The target is a bacterial protein annotated as an alpha-galactosidase/6-phospho-beta-glucosidase of glycosyl hydrolase family 4, possibly a single domain of it.

Target sequence: MNKITFMGAGSTVFVRNVLGDCMCTQSLRDWEFALYDIDPVRLQESFEIISAMNRTKGGHGKVTAYLGVENRKEALRGGPIRNQRHPSGPL

Starting nanobody, numbered sequentially like the target: QVQLVESGGGLVQAGGSLRLSCAASGFTDSIQLMAWYRQAPGKEREWVAAINAGSGTTKYADSVKGRFTISRDNAKNTVYLQMNSLKPEDTAVYYCYVISRGSYWGQGTQVTVSA

Folding the sequences together gives this model.
């Protein structure tokens, strides 16, 4: 399965716009959209927004959530990394 | 249909222990993450602990580290919160939260810690 991973993004406008475009694009909309964060509240909030967006756009994608530095490698496995504006710290 | 059923709440004296359970049923997609949140009267809901369903790694809010332990029964889609050394400040309604295809919240279980 093709995969895009967003590191430390939270629920930023940039991440939402990128994922919205992917979900409207036939070649990308059935990909895995992986969300990674070290902050559990930001991850929960971004997951709720992005999973709702996926459902609204037809539910073709798979939205996944990875919490904590221990899961960073698995979050990145199998896909390109999307740079985001984020706080300093480990990803 | 998806259900999250919390249990194990109650009244306990400060210094005591309780074990909360959240039984998850009706999920057709893999569970990715399970967590506990709590809400005290007049306060915002706050995160307490989380466990990654795949890796089993855990994370805790600073206010509960060393006192609370989150764990999961792999076979039953049940998450537990062992709460030790309870303080009156831990008094709240405790909610189970699950990430699967979407987000799911339980109805909550009351924990009351008396001085």
């Amino acid at each position: 399965m093709n995969k895009i991973t967003f590191m430390g993004a939270g629920s930023t406008v940039f991440v939402r716009n990128v994922l919205g475009d992917c979900m409207c694009t036939q070649s990308l909309r059935d990909w895995e959209f992986a969300l990674y964060d070290i902050d559990p509240v930001r991850l929960q909030e971004s997951f709720e927004i992005i999973s709702a967006m996926n459902r609204t756009k037809g539910g073709h994608g798979k939205v996944t959530a990875y919490l904590g530095v221990e899961n960073r490698k698995e979050a990145l496995r199998g896909g390109p990394i999307r740079n985001q504006r984020h706080p300093s710290g480990p990803l | 249909q998806v259900q999250l059923v919390e249990s194990g709440g109650g009244l306990v004296q400060a210094g005591g222990s309780l074990r909360l359970s959240c039984a998850a049923s009706g999920f057709t997609d893999s569970i990715q993450l399970m967590a506990w949140y709590r809400q005290a009267p007049g306060k915002e809901r706050e995160w307490v602990a989380a466990i990654n369903a795949g890796s089993g790694t855990t994370k805790y809010a600073d206010s509960v580290k060393g006192r609370f332990t989150i764990s999961r029964d792999n076979a039953k889609n049940t998450v537990y919160l062992q709460m030790n050394s309870l303080k009156p400040e831990d008094t709240a309604v405790y909610y189970c939260y699950v990430i699967s295809r979407g987000s799911y919240w339980g109805q909550g279980t009351q924990v009351t810690v008396s001085a």

Every structure and binding effect described here was computed, and none was measured.

## Mutant 1: I99W

The CDR3 mutation I99W ranked far worse than the starting design. The binder's I99 had rested against target F47 and A65, and with tryptophan there, no reliable complex could be modelled. The large indole ring may not have fitted among the surrounding side chains.

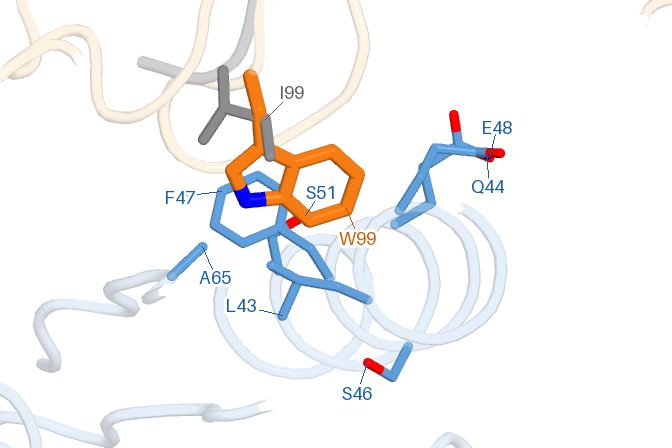
I99W overlaid on the earlier pose near target Q44, F47 and A65, with the old side chain gray, the new one orange and target residues blue. Dashes in these pictures mark polar contacts in a single prediction; some don't hold up in repeat predictions, and the text doesn't count them.

## Mutant 2: G102E

G102E, also in CDR3, was predicted to be advantageous and became the current lead. Glycine had only grazed target F47, S51 and R55, whereas glutamate reached the positively charged R55 and formed a salt bridge, the likely source of the gain. The binder's Y97 also acquired a hydrogen bond to target E48, and its S103 moved from E48 to F47.

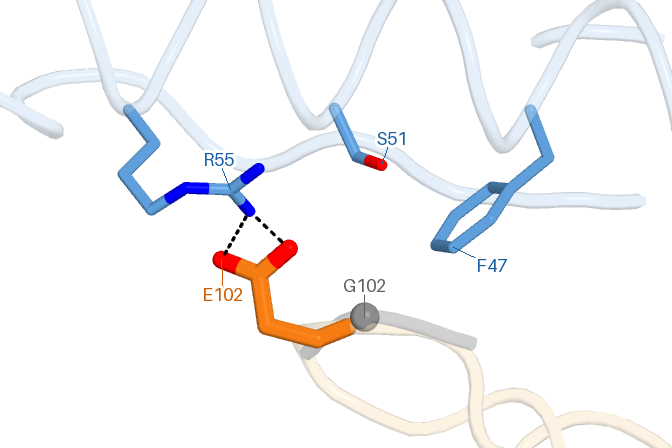
G102E beside target F47, S51 and R55.

## Mutant 3: T57Y and E102S

Together, T57Y and E102S scored far below the current lead. In CDR2, tyrosine lay along target L67, G68 and E70 but lacked threonine's hydrogen bond to N71. Serine at 102, short and uncharged, gave up the salt bridge with target R55. Either loss could have contributed.

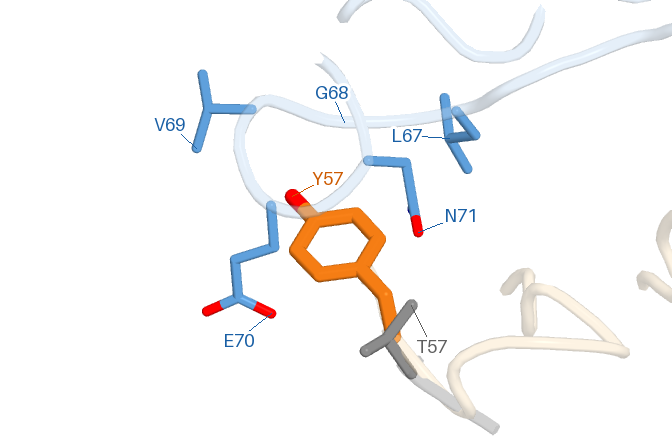
T57Y beside target L67, G68, E70 and N71.

## Mutant 4: L33V and S55N

The mutant with L33V and S55N was predicted to bind much more weakly. Valine in CDR1 still touched target L67, as leucine had, but asparagine in CDR2 did not reproduce serine's hydrogen bond to target N71. The binder's T57 also lost its bond to N71, although N52 gained one. Its Q32 and R101 lost bonds to the target backbone, suggesting a disturbance beyond the mutated sites.

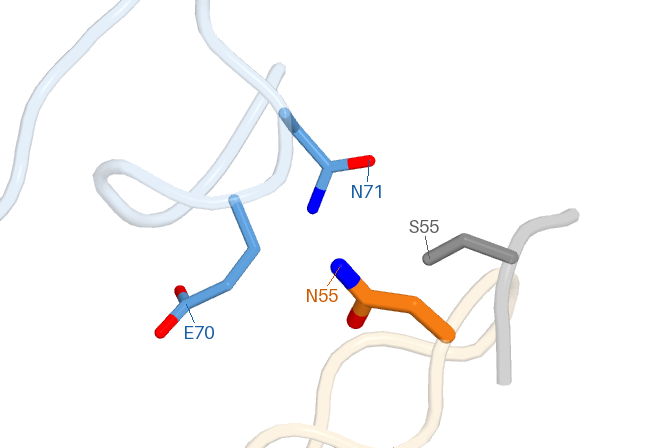
S55N near target E70 and N71.

## Mutant 5: T57V and S100T

Combining T57V with S100T was expected to hurt badly. Valine has threonine's shape without its hydroxyl, so it kept contact with target E70 but could not hydrogen-bond to N71. Position 100 in CDR3 stayed at the fringe of target F47. Elsewhere, the binder's L33 and N52 lost hold of target L67, and I99 left target A65, so the hydroxyl was probably not the whole explanation.

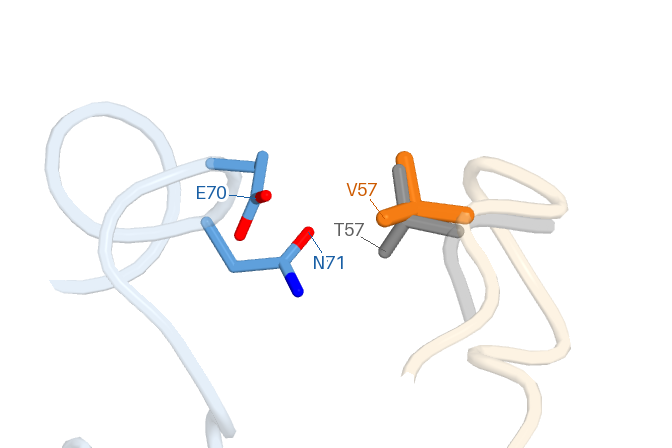
T57V next to target E70 and N71.

## Mutant 6: Y97N and S100P

Y97N with S100P ranked far below the current lead. The binder's Y97 had leaned on target Q44 and hydrogen-bonded to E48, while S100 had scarcely met F47. The mutant gave no trustworthy pose, leaving the cause open, though asparagine has less reach than tyrosine and proline could have distorted CDR3.

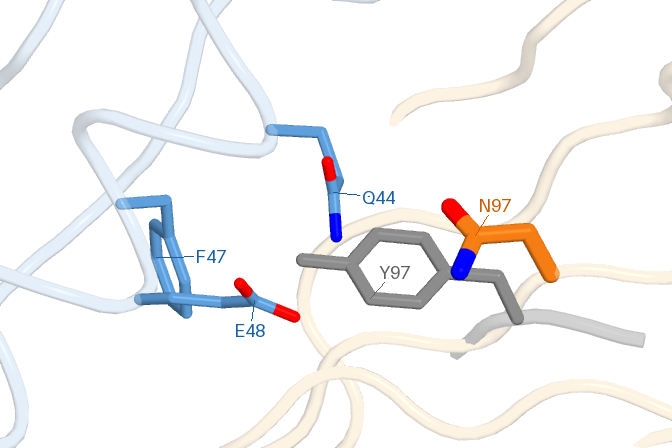
Y97N with target Q44, F47 and E48.

## Mutant 7: Q32F and E102D

The pair Q32F and E102D was predicted to be severely damaging, and its placement on the target was uncertain. In CDR1, Q32 had touched target T64 and hydrogen-bonded to the backbone of V63 and A65, bonds a phenylalanine side chain cannot make. Aspartate kept the charge at 102 but, being shorter, may have reached target R55 less easily.

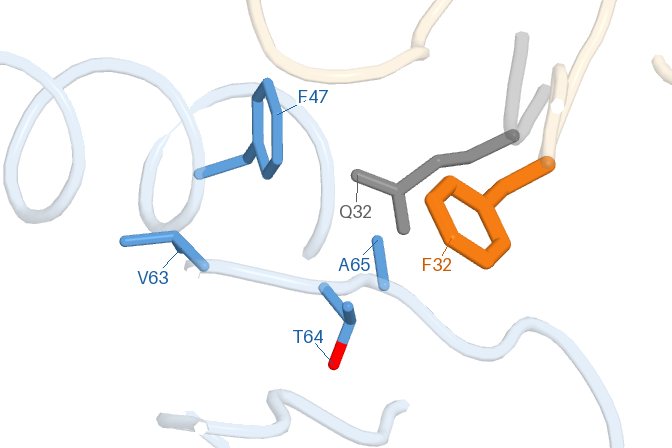
Q32F near target V63, T64 and A65.

## Mutant 8: L33S and I99L

L33S plus I99L scored far below the current lead. The small, polar serine gave up most of leucine's contact with target L67, and leucine at 99 kept target A65 but lost F47. The binder shifted, its Q32 sliding from target V63 and T64 toward Y66, L67 and N71. The original hydrophobic pair had probably helped hold it in register.

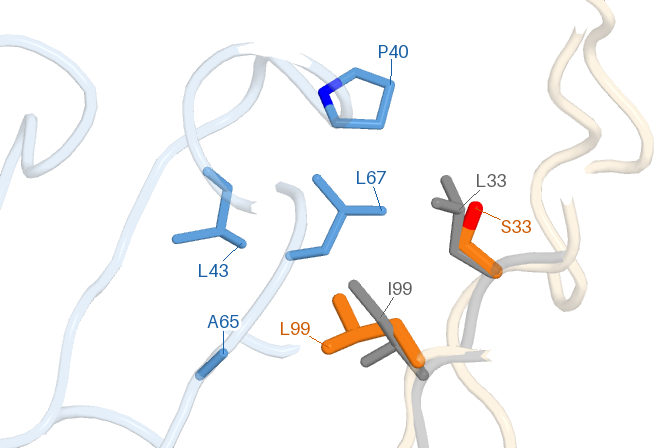
L33S and I99L, with the old binder overlaid on the new pose, near target P40, L43, A65 and L67.

## Mutant 9: I99F

On its own, I99F ranked far worse than the current lead. Isoleucine's contacts with target F47 and A65 gave way to a model too uncertain to interpret. As with tryptophan, an aromatic ring may have lacked room in these surroundings.

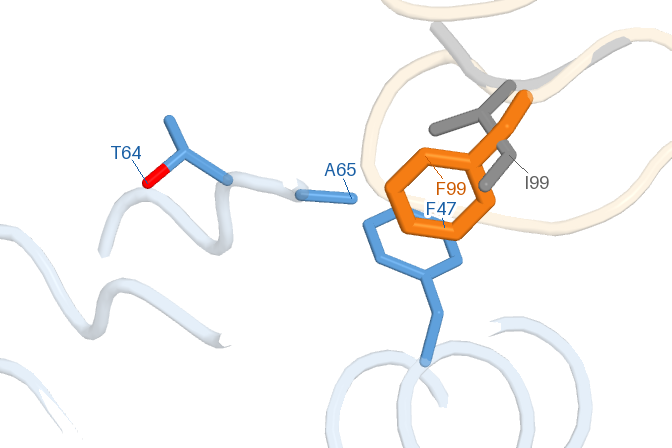
I99F overlaid on the earlier pose beside target F47, T64 and A65.

## Mutant 10: S100T and S103G

The CDR3 mutations S100T and S103G were together expected to hurt. Position 100 remained marginal, while glycine at 103 lost serine's packing against target F47. The binder's framework residues Y37 and W105 also left target Q44, and I99 left target A65. A more flexible loop may have sat less snugly on the target helix.

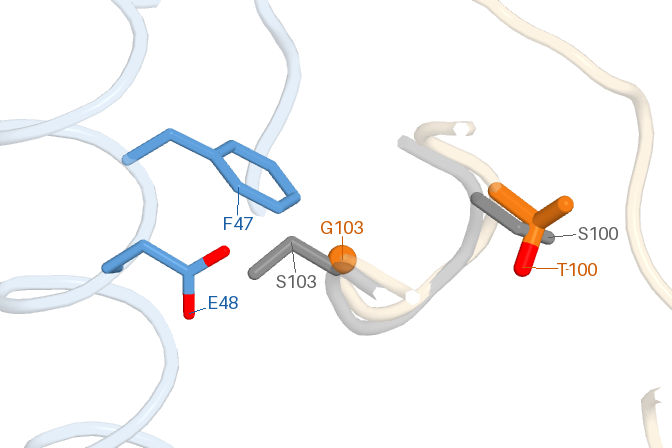
S100T and S103G near target F47 and E48.

## Mutant 11: T57I and Y97A

With T57I and Y97A, the binder was predicted to bind far more weakly. Isoleucine kept contact with target E70 but could not bond to N71. Alanine lost tyrosine's hydrogen bond to target E48 and hardly reached Q44, perhaps leaving a cavity. New contacts, including a salt bridge from binder K59 to target E70, did not compensate.

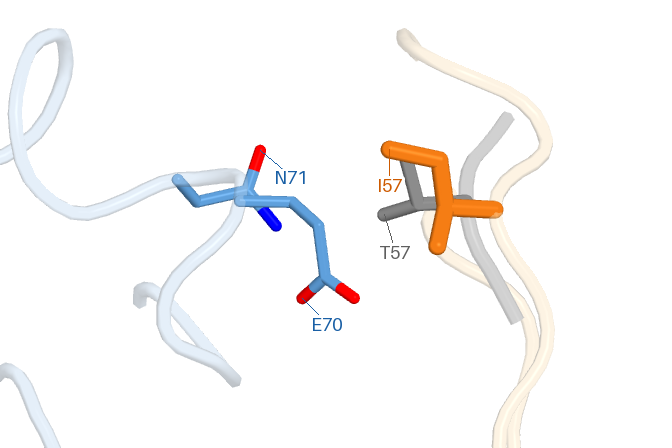
T57I beside target E70 and N71.

## Mutant 12: L33I and N52Q

L33I with N52Q scored above the current lead and replaced it, keeping E102. Position 33 switched from target L67 to A65. In CDR2, the longer glutamine retained asparagine's hydrogen bond to the target L67 backbone and added bonds to the A65 backbone and to N71. That wider network plausibly helped, although neither mutation was tested alone. The binder's T57 lost its own bond to N71, so that bond was dispensable here.

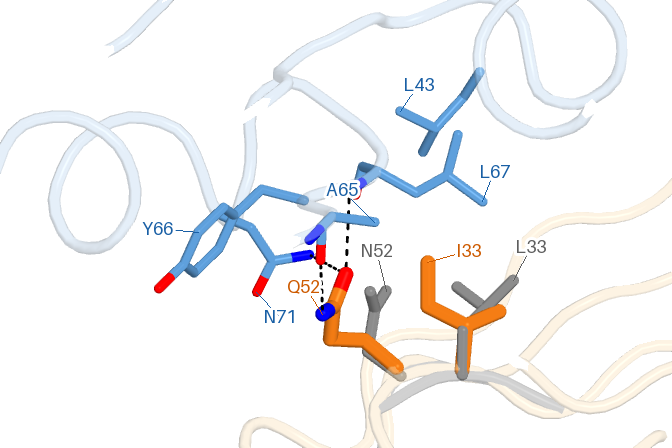
L33I and N52Q alongside target A65, Y66, L67 and N71.

## Mutant 13: Q52L and R101S

Q52L combined with R101S was predicted to be highly damaging. No dependable complex emerged, but chemistry suggested why. A leucine side chain cannot supply Q52's hydrogen bonds to target A65, L67 and N71, and serine was probably too short to replace R101's bond to the target G59 backbone.

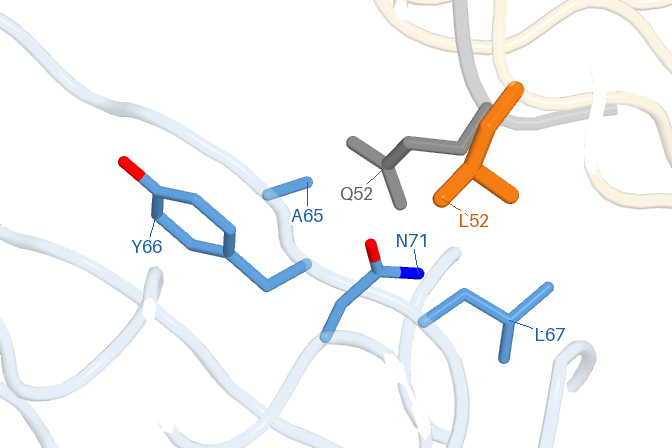
Q52L near target A65, Y66, L67 and N71.

## Mutant 14: I99F

I99F, now made in the lead carrying I33 and Q52, ranked far worse. Isoleucine had still been touching target F47 and A65, and phenylalanine again yielded no credible pose. The changes in CDR1 and CDR2 had apparently not made room for the ring.

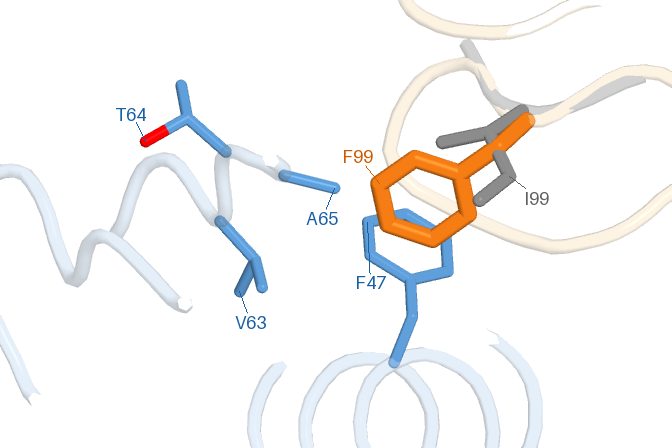
I99F overlaid on the earlier pose near target F47, V63, T64 and A65.

## Mutant 15: Q32L

The single mutation Q32L scored below the current lead. Leucine preserved the contact with target T64 but lost the hydrogen bonds to the backbone of V63 and A65, and binder Q52 lost its bond to target N71. Because leucine is close to glutamine in size, this suggested that the amide mattered: an exposed strand edge needs polar partners.

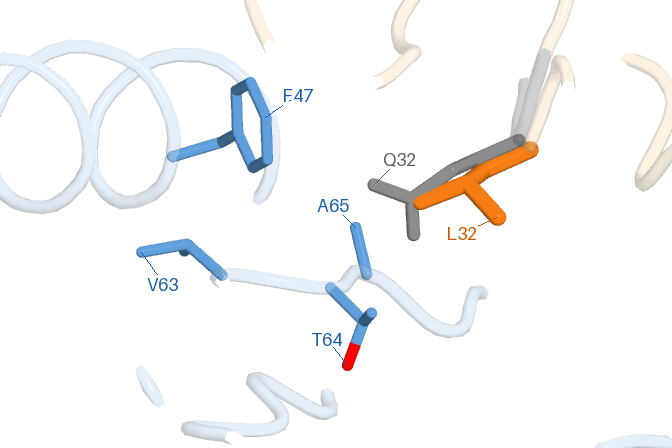
Q32L beside target V63, T64 and A65.

## Mutant 16: Y97S and I99F

Y97S together with I99F was predicted to bind more tightly and became the current lead. Serine gave up tyrosine's bond to target E48 and hydrogen-bonded to Q44. Phenylalanine kept isoleucine's contacts with target F47 and A65 and extended to L43 and Q44, while binder Y37 regained contact with Q44. Since I99F had ranked far worse in the same lead with Y97 present, shrinking residue 97 probably freed space for the ring. Y97S was not tested alone.

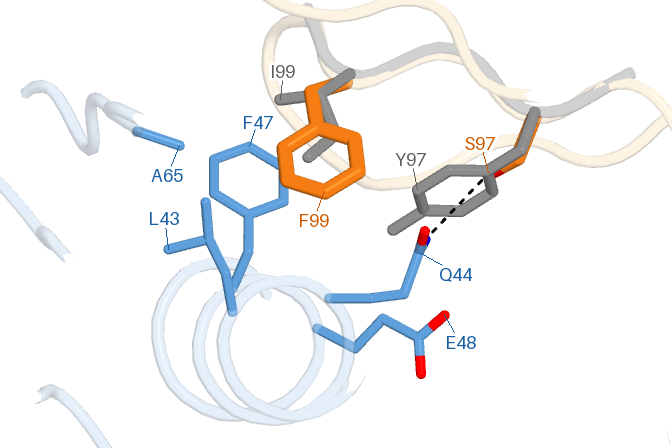
Y97S and I99F among target L43, Q44, F47, E48 and A65.

## What the target wants

Mutant 16 was the best design overall. It carried L33I, N52Q, Y97S, I99F and G102E, ranked far better than the start, and had a confidently predicted interface.

Final sequence: QVQLVESGGGLVQAGGSLRLSCAASGFTDSIQIMAWYRQAPGKEREWVAAIQAGSGTTKYADSVKGRFTISRDNAKNTVYLQMNSLKPEDTAVYYCSVFSRESYWGQGTQVTVSA

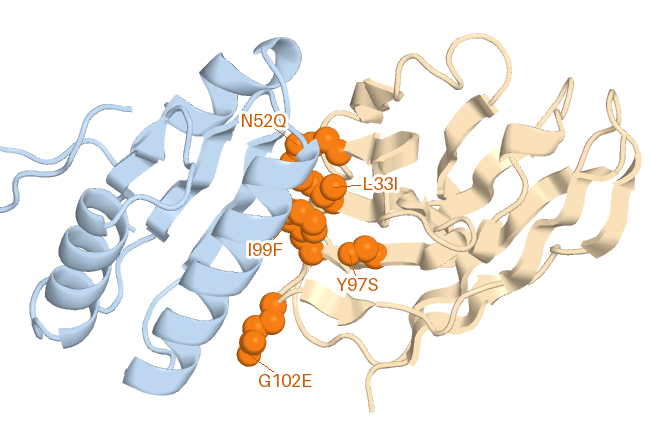
The final complex, with the target pale blue, the binder pale orange and side chains that differ from the start as orange spheres.

The predictions favored a hydrophobic center, with binder F99 against target L43, F47 and A65, and binder I33 also on A65. Around it they favored polar side chains: glutamines at binder positions 32 and 52 for the target backbone at V63, A65 and L67, Q52 and S55 for target N71, and R101 for the target G59 backbone. Glutamate at 102 complemented target R55, as binder K59 did target E70. Binder Y37, S97, S103 and W105 shared the hydrogen bonding to target Q44 and E48.

The predictions argued against an aromatic residue at 99 while tyrosine remained at 97, and against a hydrophobic replacement for Q32. Replacing Q52, S55, T57, R101, E102 or S103 also fared poorly, though only paired mutations were tried there. Above all, they favored choosing positions 97 and 99 together, with a small polar residue beside the large ring.